# A minibinder for bacterial ribonuclease H

Target, bacterial ribonuclease H: MIEIYTDGGYCIPKEIGGWAMVVVVDDRVKYTKSDTVKNSTSNRMEMTAFLTALQYTDEPVTIITDSNYVVQGYNNWSHNWKKKNWKKSDGKEILNKDLWEAIDAARRDNVTVRWTKGHSKAGTREARYNELVDSLTRNYI

Starting binder, 90 residues: MEEEYYKLVSELVEASEAKYPEAESEENYSASPEEYQRIAAGSSQEEVVVVVRHILKNIGSKEERIKILSSLLSSEKSQKAIEEVLRSLQ

Every structure here was modelled, and every binding outcome is a prediction from those models rather than a measurement.

Design 1. Once V50I was introduced, the predicted interaction with the target stayed about the same. Binder Val50, in helix 3, lay against target Pro13 and Glu15, and isoleucine touched the same residues. Both side chains are branched and hydrophobic, and the extra carbon found no new partner. The starting sequence remained the working design.

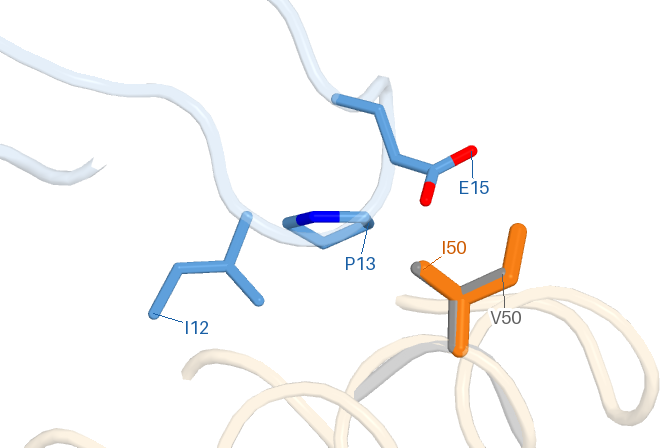
V50I is shown near target Ile12, Pro13 and Glu15, with the old side chain in gray, the new one in orange and the target's residues in blue. Here and below, any dashes link polar atoms that lie close in one sampled model; a bond that most other predictions lack is treated as absent in the text.

Design 2. With E27A/Y29V installed, the binder was predicted to be roughly equivalent to the working design. Both positions lie in a binder loop. Glu27 had rested on target Leu95, whereas alanine met Trp77. Tyr29 had no consistent partner, and valine only grazed target Asn43. The loop seemed able to trade one nonpolar contact for another at little cost. Neither change was kept.

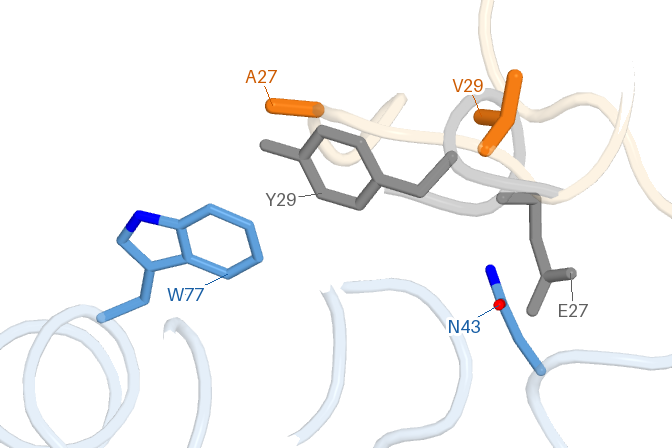
E27A/Y29V is shown near target Asn43 and Trp77, with the old binder laid onto the new pose.

Design 3. For E27M/S43L, predicted binding got worse. In the binder's loops, Glu27 had leaned on target Leu95 and Ser43 had brushed Pro13. Both became hydrophobic, which might seem to suit those neighbors, but the model could not place the variant reliably. With no dependable new contacts to inspect, the cause remained open, and the pair was dropped.

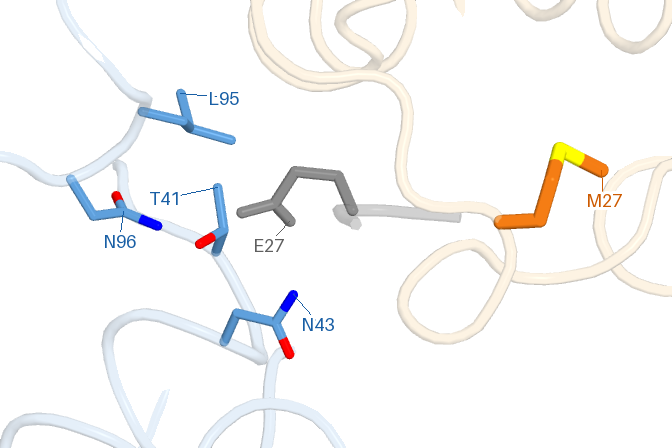
E27M is shown near target Thr41, Asn43, Leu95 and Asn96, with the variant laid onto the earlier design's pose.

Design 4. The E27D/E47L/V50Y variant was expected to bind far less avidly than the working design. Its position on the target was uncertain. The changes shortened binder Glu27 beside target Leu95, removed the charge with which binder Glu47 formed a salt bridge to target Lys14, and put a large ring where Val50 had fitted against Pro13 and Glu15. Lost charge pairing and crowding were both plausible causes, but could not be separated. All were discarded.

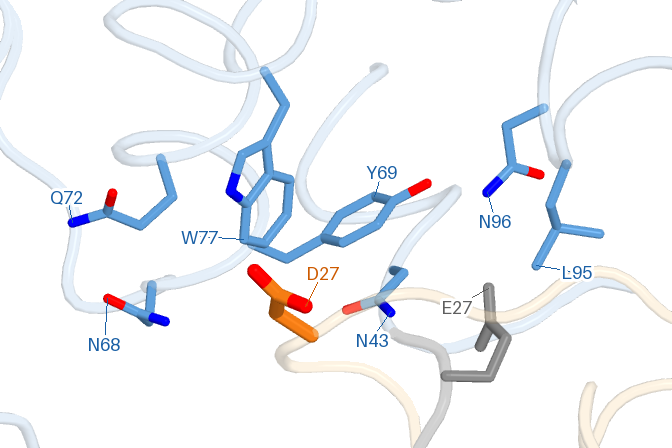
E27D is shown near target Asn43, Asn68, Tyr69, Gln72, Trp77, Leu95 and Asn96, with the variant laid onto the earlier design's pose.

Design 5. In the model, E24K/Y29F/K57I engaged the target much less strongly than the working design did. No trustworthy arrangement emerged. Binder Glu24 had lain against target Lys88 and Ile94, so a lysine there may have been repelled by Lys88. Binder Tyr29 had lacked a regular partner, and Lys57 in helix 3 had only skimmed target Asn39. The charge reversal was a reasonable suspect, though it was never tested alone. The working design stood.

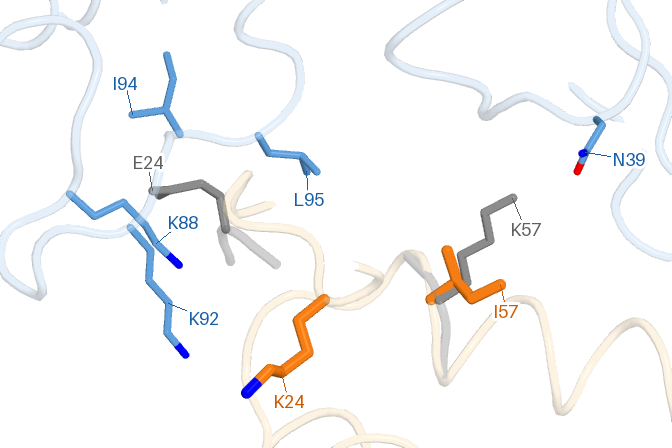
E24K and K57I are shown near target Asn39, Lys88, Lys92, Ile94 and Leu95, with the variant laid onto the earlier design's pose.

Design 6. Once E3K was introduced, the computed interaction persisted essentially unaltered. Position 3, in binder helix 1, made no lasting contact as either glutamate or lysine, which probably explains why reversing its charge mattered so little. Elsewhere, binder Ser43 settled against target Pro13 without evident benefit. The change was not retained.

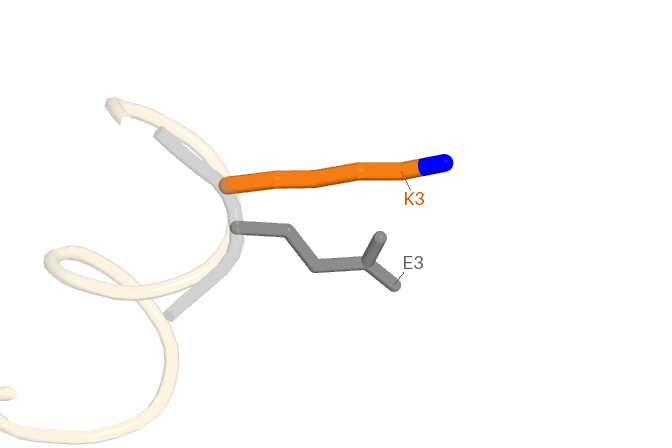
E3K is shown with no target residue close enough to be drawn.

Design 7. With Y36F installed, the binder was predicted to be superior. Tyr36, in binder helix 2, had made only glancing contact with target Ile12, while phenylalanine sat against it more fully. A nonpolar ring suits an aliphatic side chain, and the closer fit may have accounted for the gain. This became the working design.

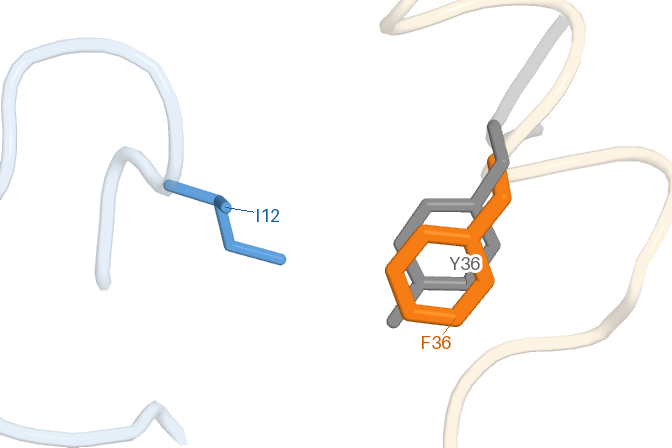
Y36F is shown beside target Ile12.

Design 8. As for E2S, predicted binding stayed about where it was. Neither glutamate nor serine at this position in binder helix 1 held a contact with the target. Binder His54 lost a contact with target Thr41 that it had made in the working design, with no clear penalty. The change was left behind.

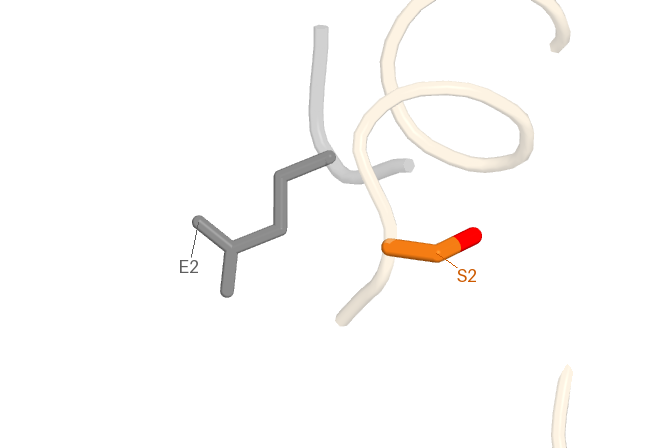
E2S is shown with no target residue near enough to appear.

Design 9. The A23L/E27L/E47A variant was expected to bind much less avidly than the working design. It could not be positioned with confidence. In the working design, binder Ala23 had lightly touched target Lys88, Glu93 and Ile94, and Glu27 had lain against Tyr69 and Trp77. Leucines there may have fitted the loop poorly. Alanine at binder position 47 could neither pair with target Lys14 nor cover Pro13 as the glutamate had. The individual costs were unresolved, and nothing was carried forward.

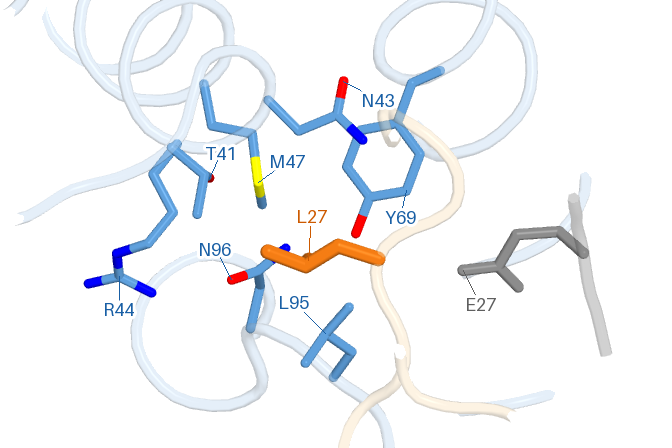
E27L is shown near target Thr41, Asn43, Arg44, Met47, Tyr69, Leu95 and Asn96, with the variant laid onto the earlier design's pose.

Design 10. The H54R variant was modelled as engaging the target far less strongly than the working design did. Binder His54, in helix 3, had nestled against target Tyr10, Ile12 and Thr41, and with arginine the model found no reliable placement. As the only change, it bore the whole loss. A compact ring probably suited this largely nonpolar site better than a long, positively charged side chain. Histidine stayed.

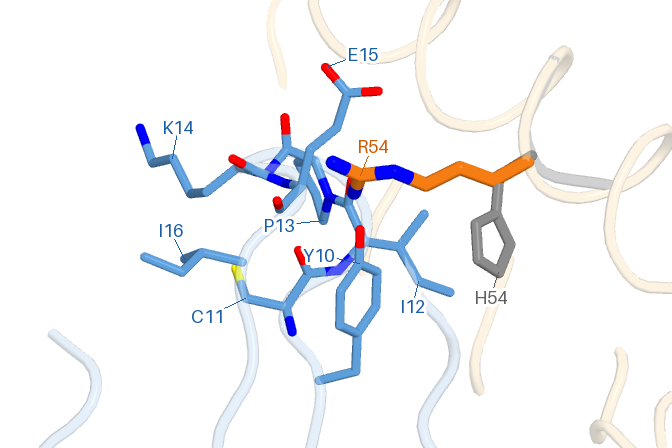
H54R is shown near target Tyr10, Cys11, Ile12, Pro13, Lys14, Glu15 and Ile16, with the variant laid onto the earlier design's pose.

Design 11. Once S32N/F36Y was introduced, the predicted interaction strengthened. Binder loop position 32 had no steady partner before or after, and the restored Tyr36 lay against target Ile12 just as phenylalanine had, so the hydroxyl was evidently no barrier to that contact. The new contacts arose elsewhere: binder Glu22 met target Lys92 and formed a salt bridge with it, and the backbone of binder Glu24 hydrogen-bonded to that of target Glu93. Asn32 was now the only difference from the starting sequence and may have influenced the loop's shape, although its own contacts offered no explanation. This became the working design.

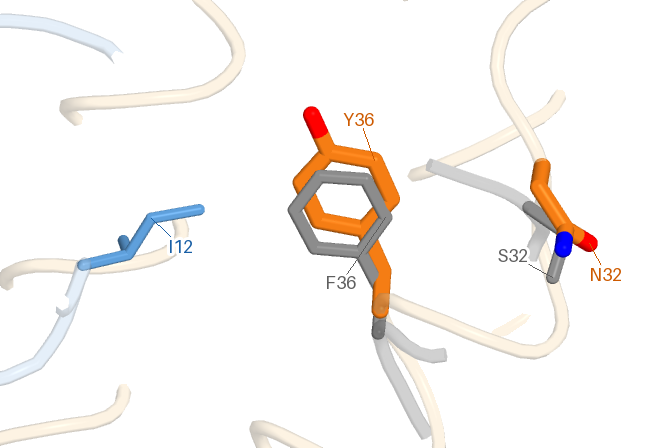
F36Y and S32N are shown with target Ile12.

Design 12. With N28D/V48T/V50I installed, the binder was predicted to be a better one. Binder positions 28, in the loop, and 48, in helix 3, had no consistent target contact in either form. Ile50 kept valine's contacts with target Pro13 and Glu15, and that change alone had been neutral in design 1. Binder Ser25 newly rested on target Leu95, suggesting an indirect adjustment of the loop, but no single change could be credited. All three entered the working design.

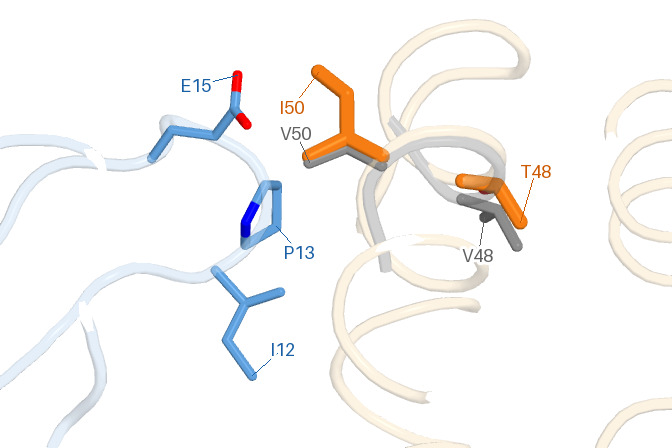
V50I and V48T are shown near target Ile12, Pro13 and Glu15.

Design 13. When it came to S25I/Y29I/S43L, predicted binding got much worse. Binder Ser25 had lain on target Leu95, whereas isoleucine reached Trp77 and Trp81. Binder Tyr29 had by now been resting on Trp77, a contact that Ile29 lacked, and binder Leu43 pressed more fully on Pro13 than serine had. The binder shifted on the target, losing the Glu22 contact with target Lys92 and the backbone hydrogen bonds from Glu24 to target Glu93 and Leu95. The added hydrophobic contacts apparently could not make up for dislodging the loop. The changes were rejected.

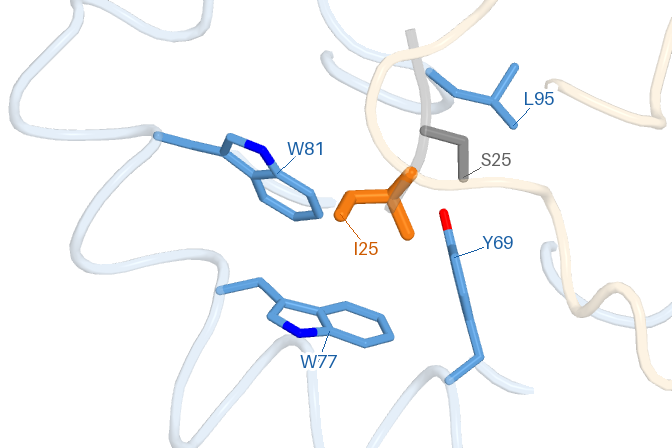
S25I is shown near target Tyr69, Trp77, Trp81 and Leu95.

Design 14. The E27Y/E47D/N58E variant was expected to bind far less avidly than the working design. The model gave it no dependable orientation. Binder Glu27 had no steady contact at this stage, but tyrosine added bulk to the loop. Aspartate kept the charge of binder Glu47 with less reach toward target Lys14 and Pro13, and N58E put a charge where helix 3 had touched target Thr41. Any of these could have contributed, and none was adopted.

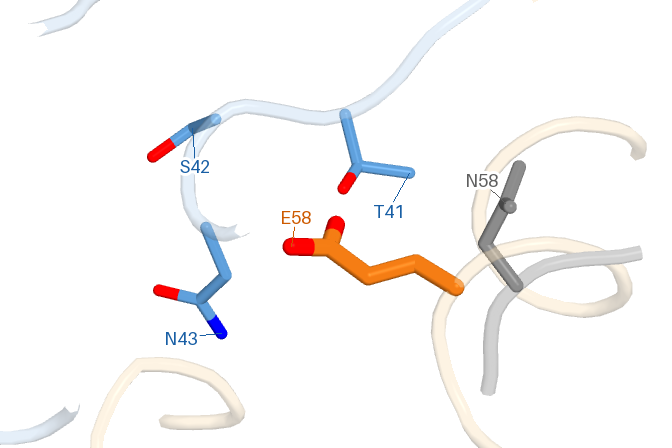
N58E is shown near target Thr41, Ser42 and Asn43.

Design 15. In the model, Y29L/I50R/H54F engaged the target less strongly than the working design did. Binder Leu29 lost the tyrosine's contact with target Trp77. Arg50 exchanged isoleucine's nonpolar contact with target Pro13 for a hydrogen bond to its backbone and added a salt bridge to Glu15. Binder Phe54 preserved histidine's contacts with target Tyr10, Ile12 and Thr41. The new polar bonds may not have repaid the lost nonpolar contacts, though the changes were not tested separately. The working design was unchanged.

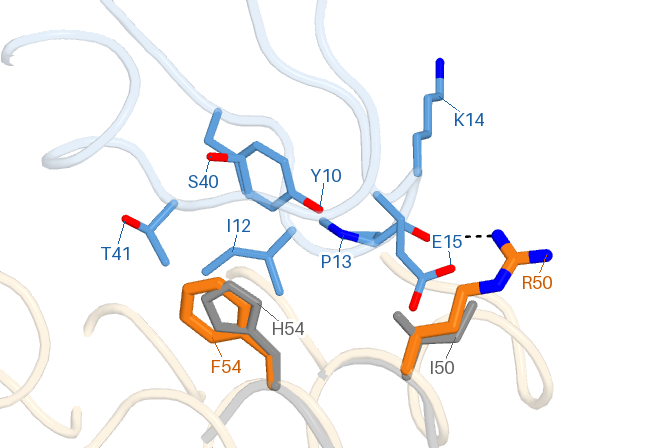
H54F and I50R are shown near target Tyr10, Ile12, Pro13, Lys14, Glu15, Ser40 and Thr41.

Design 16. Once E27R/I39L/H54N was introduced, the predicted interaction weakened greatly. No credible placement was found. The changes reversed the charge of binder Glu27, which had no regular partner, reshaped Ile39 where helix 2 met target Pro13, and removed the His54 ring from target Tyr10, Ile12 and Thr41. Losing that ring would fit the sensitivity seen in design 10, but the other changes may have shared the blame. The variant was set aside.

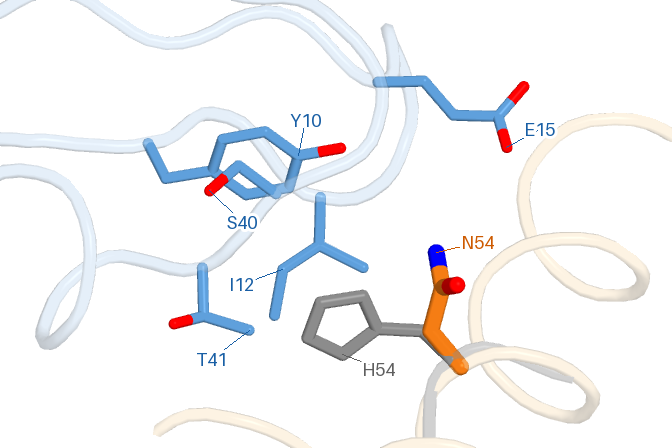
H54N is shown near target Tyr10, Ile12, Glu15, Ser40 and Thr41, with the variant laid onto the earlier design's pose.

The best overall was design 12, which differed from the start by N28D/S32N/V48T/V50I. It was predicted to bind far better than the starting sequence, and its interface was modelled with confidence.

Final binder: MEEEYYKLVSELVEASEAKYPEAESEEDYSANPEEYQRIAAGSSQEETVIVVRHILKNIGSKEERIKILSSLLSSEKSQKAIEEVLRSLQ

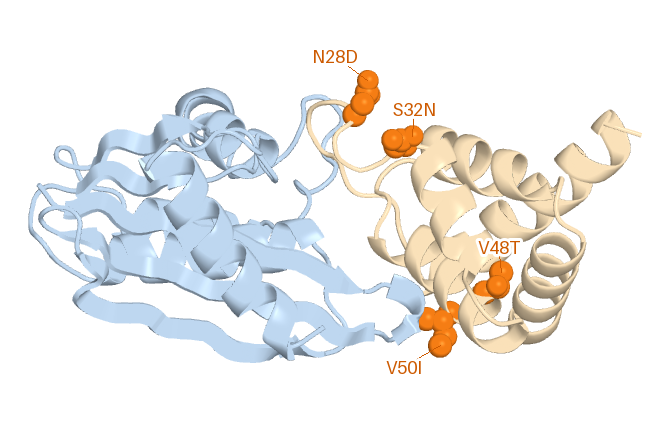
The whole final complex is shown with the target in pale blue, the binder in pale orange and the side chains that differ from the start as orange spheres.

The predictions favored a binder that held two parts of this target. Around target Ile12 and Pro13, they favored medium-sized hydrophobic side chains from the binder's helices: Ile39, Val51, and valine or isoleucine at 50, with either tyrosine or phenylalanine at 36. Binder Glu47 paired with target Lys14, and Asn58 touched Thr41. Every variant that replaced Glu47 fared much worse, though always alongside other changes. The clearest preference was for histidine over arginine at binder position 54, against target Tyr10, Ile12 and Thr41.

At the second patch, the predictions favored a largely polar, acidic binder loop. Its Glu22 paired with target Lys92, and Glu24 lay beside Lys88 while bonding through its backbone to Glu93 and Leu95. Small side chains at binder positions 23 and 25 rested on target Leu95, Glu26 met Trp77 and hydrogen-bonded to Trp81, and Tyr29 lay against Trp77. The later gains came with better seating of this loop, following changes that added no direct contact themselves. The models argued against arginine at 54 and, less certainly because the changes came in groups, against larger hydrophobic residues at 23, 25, 27 or 43, a positive charge at 24, and shortening or neutralizing Glu47.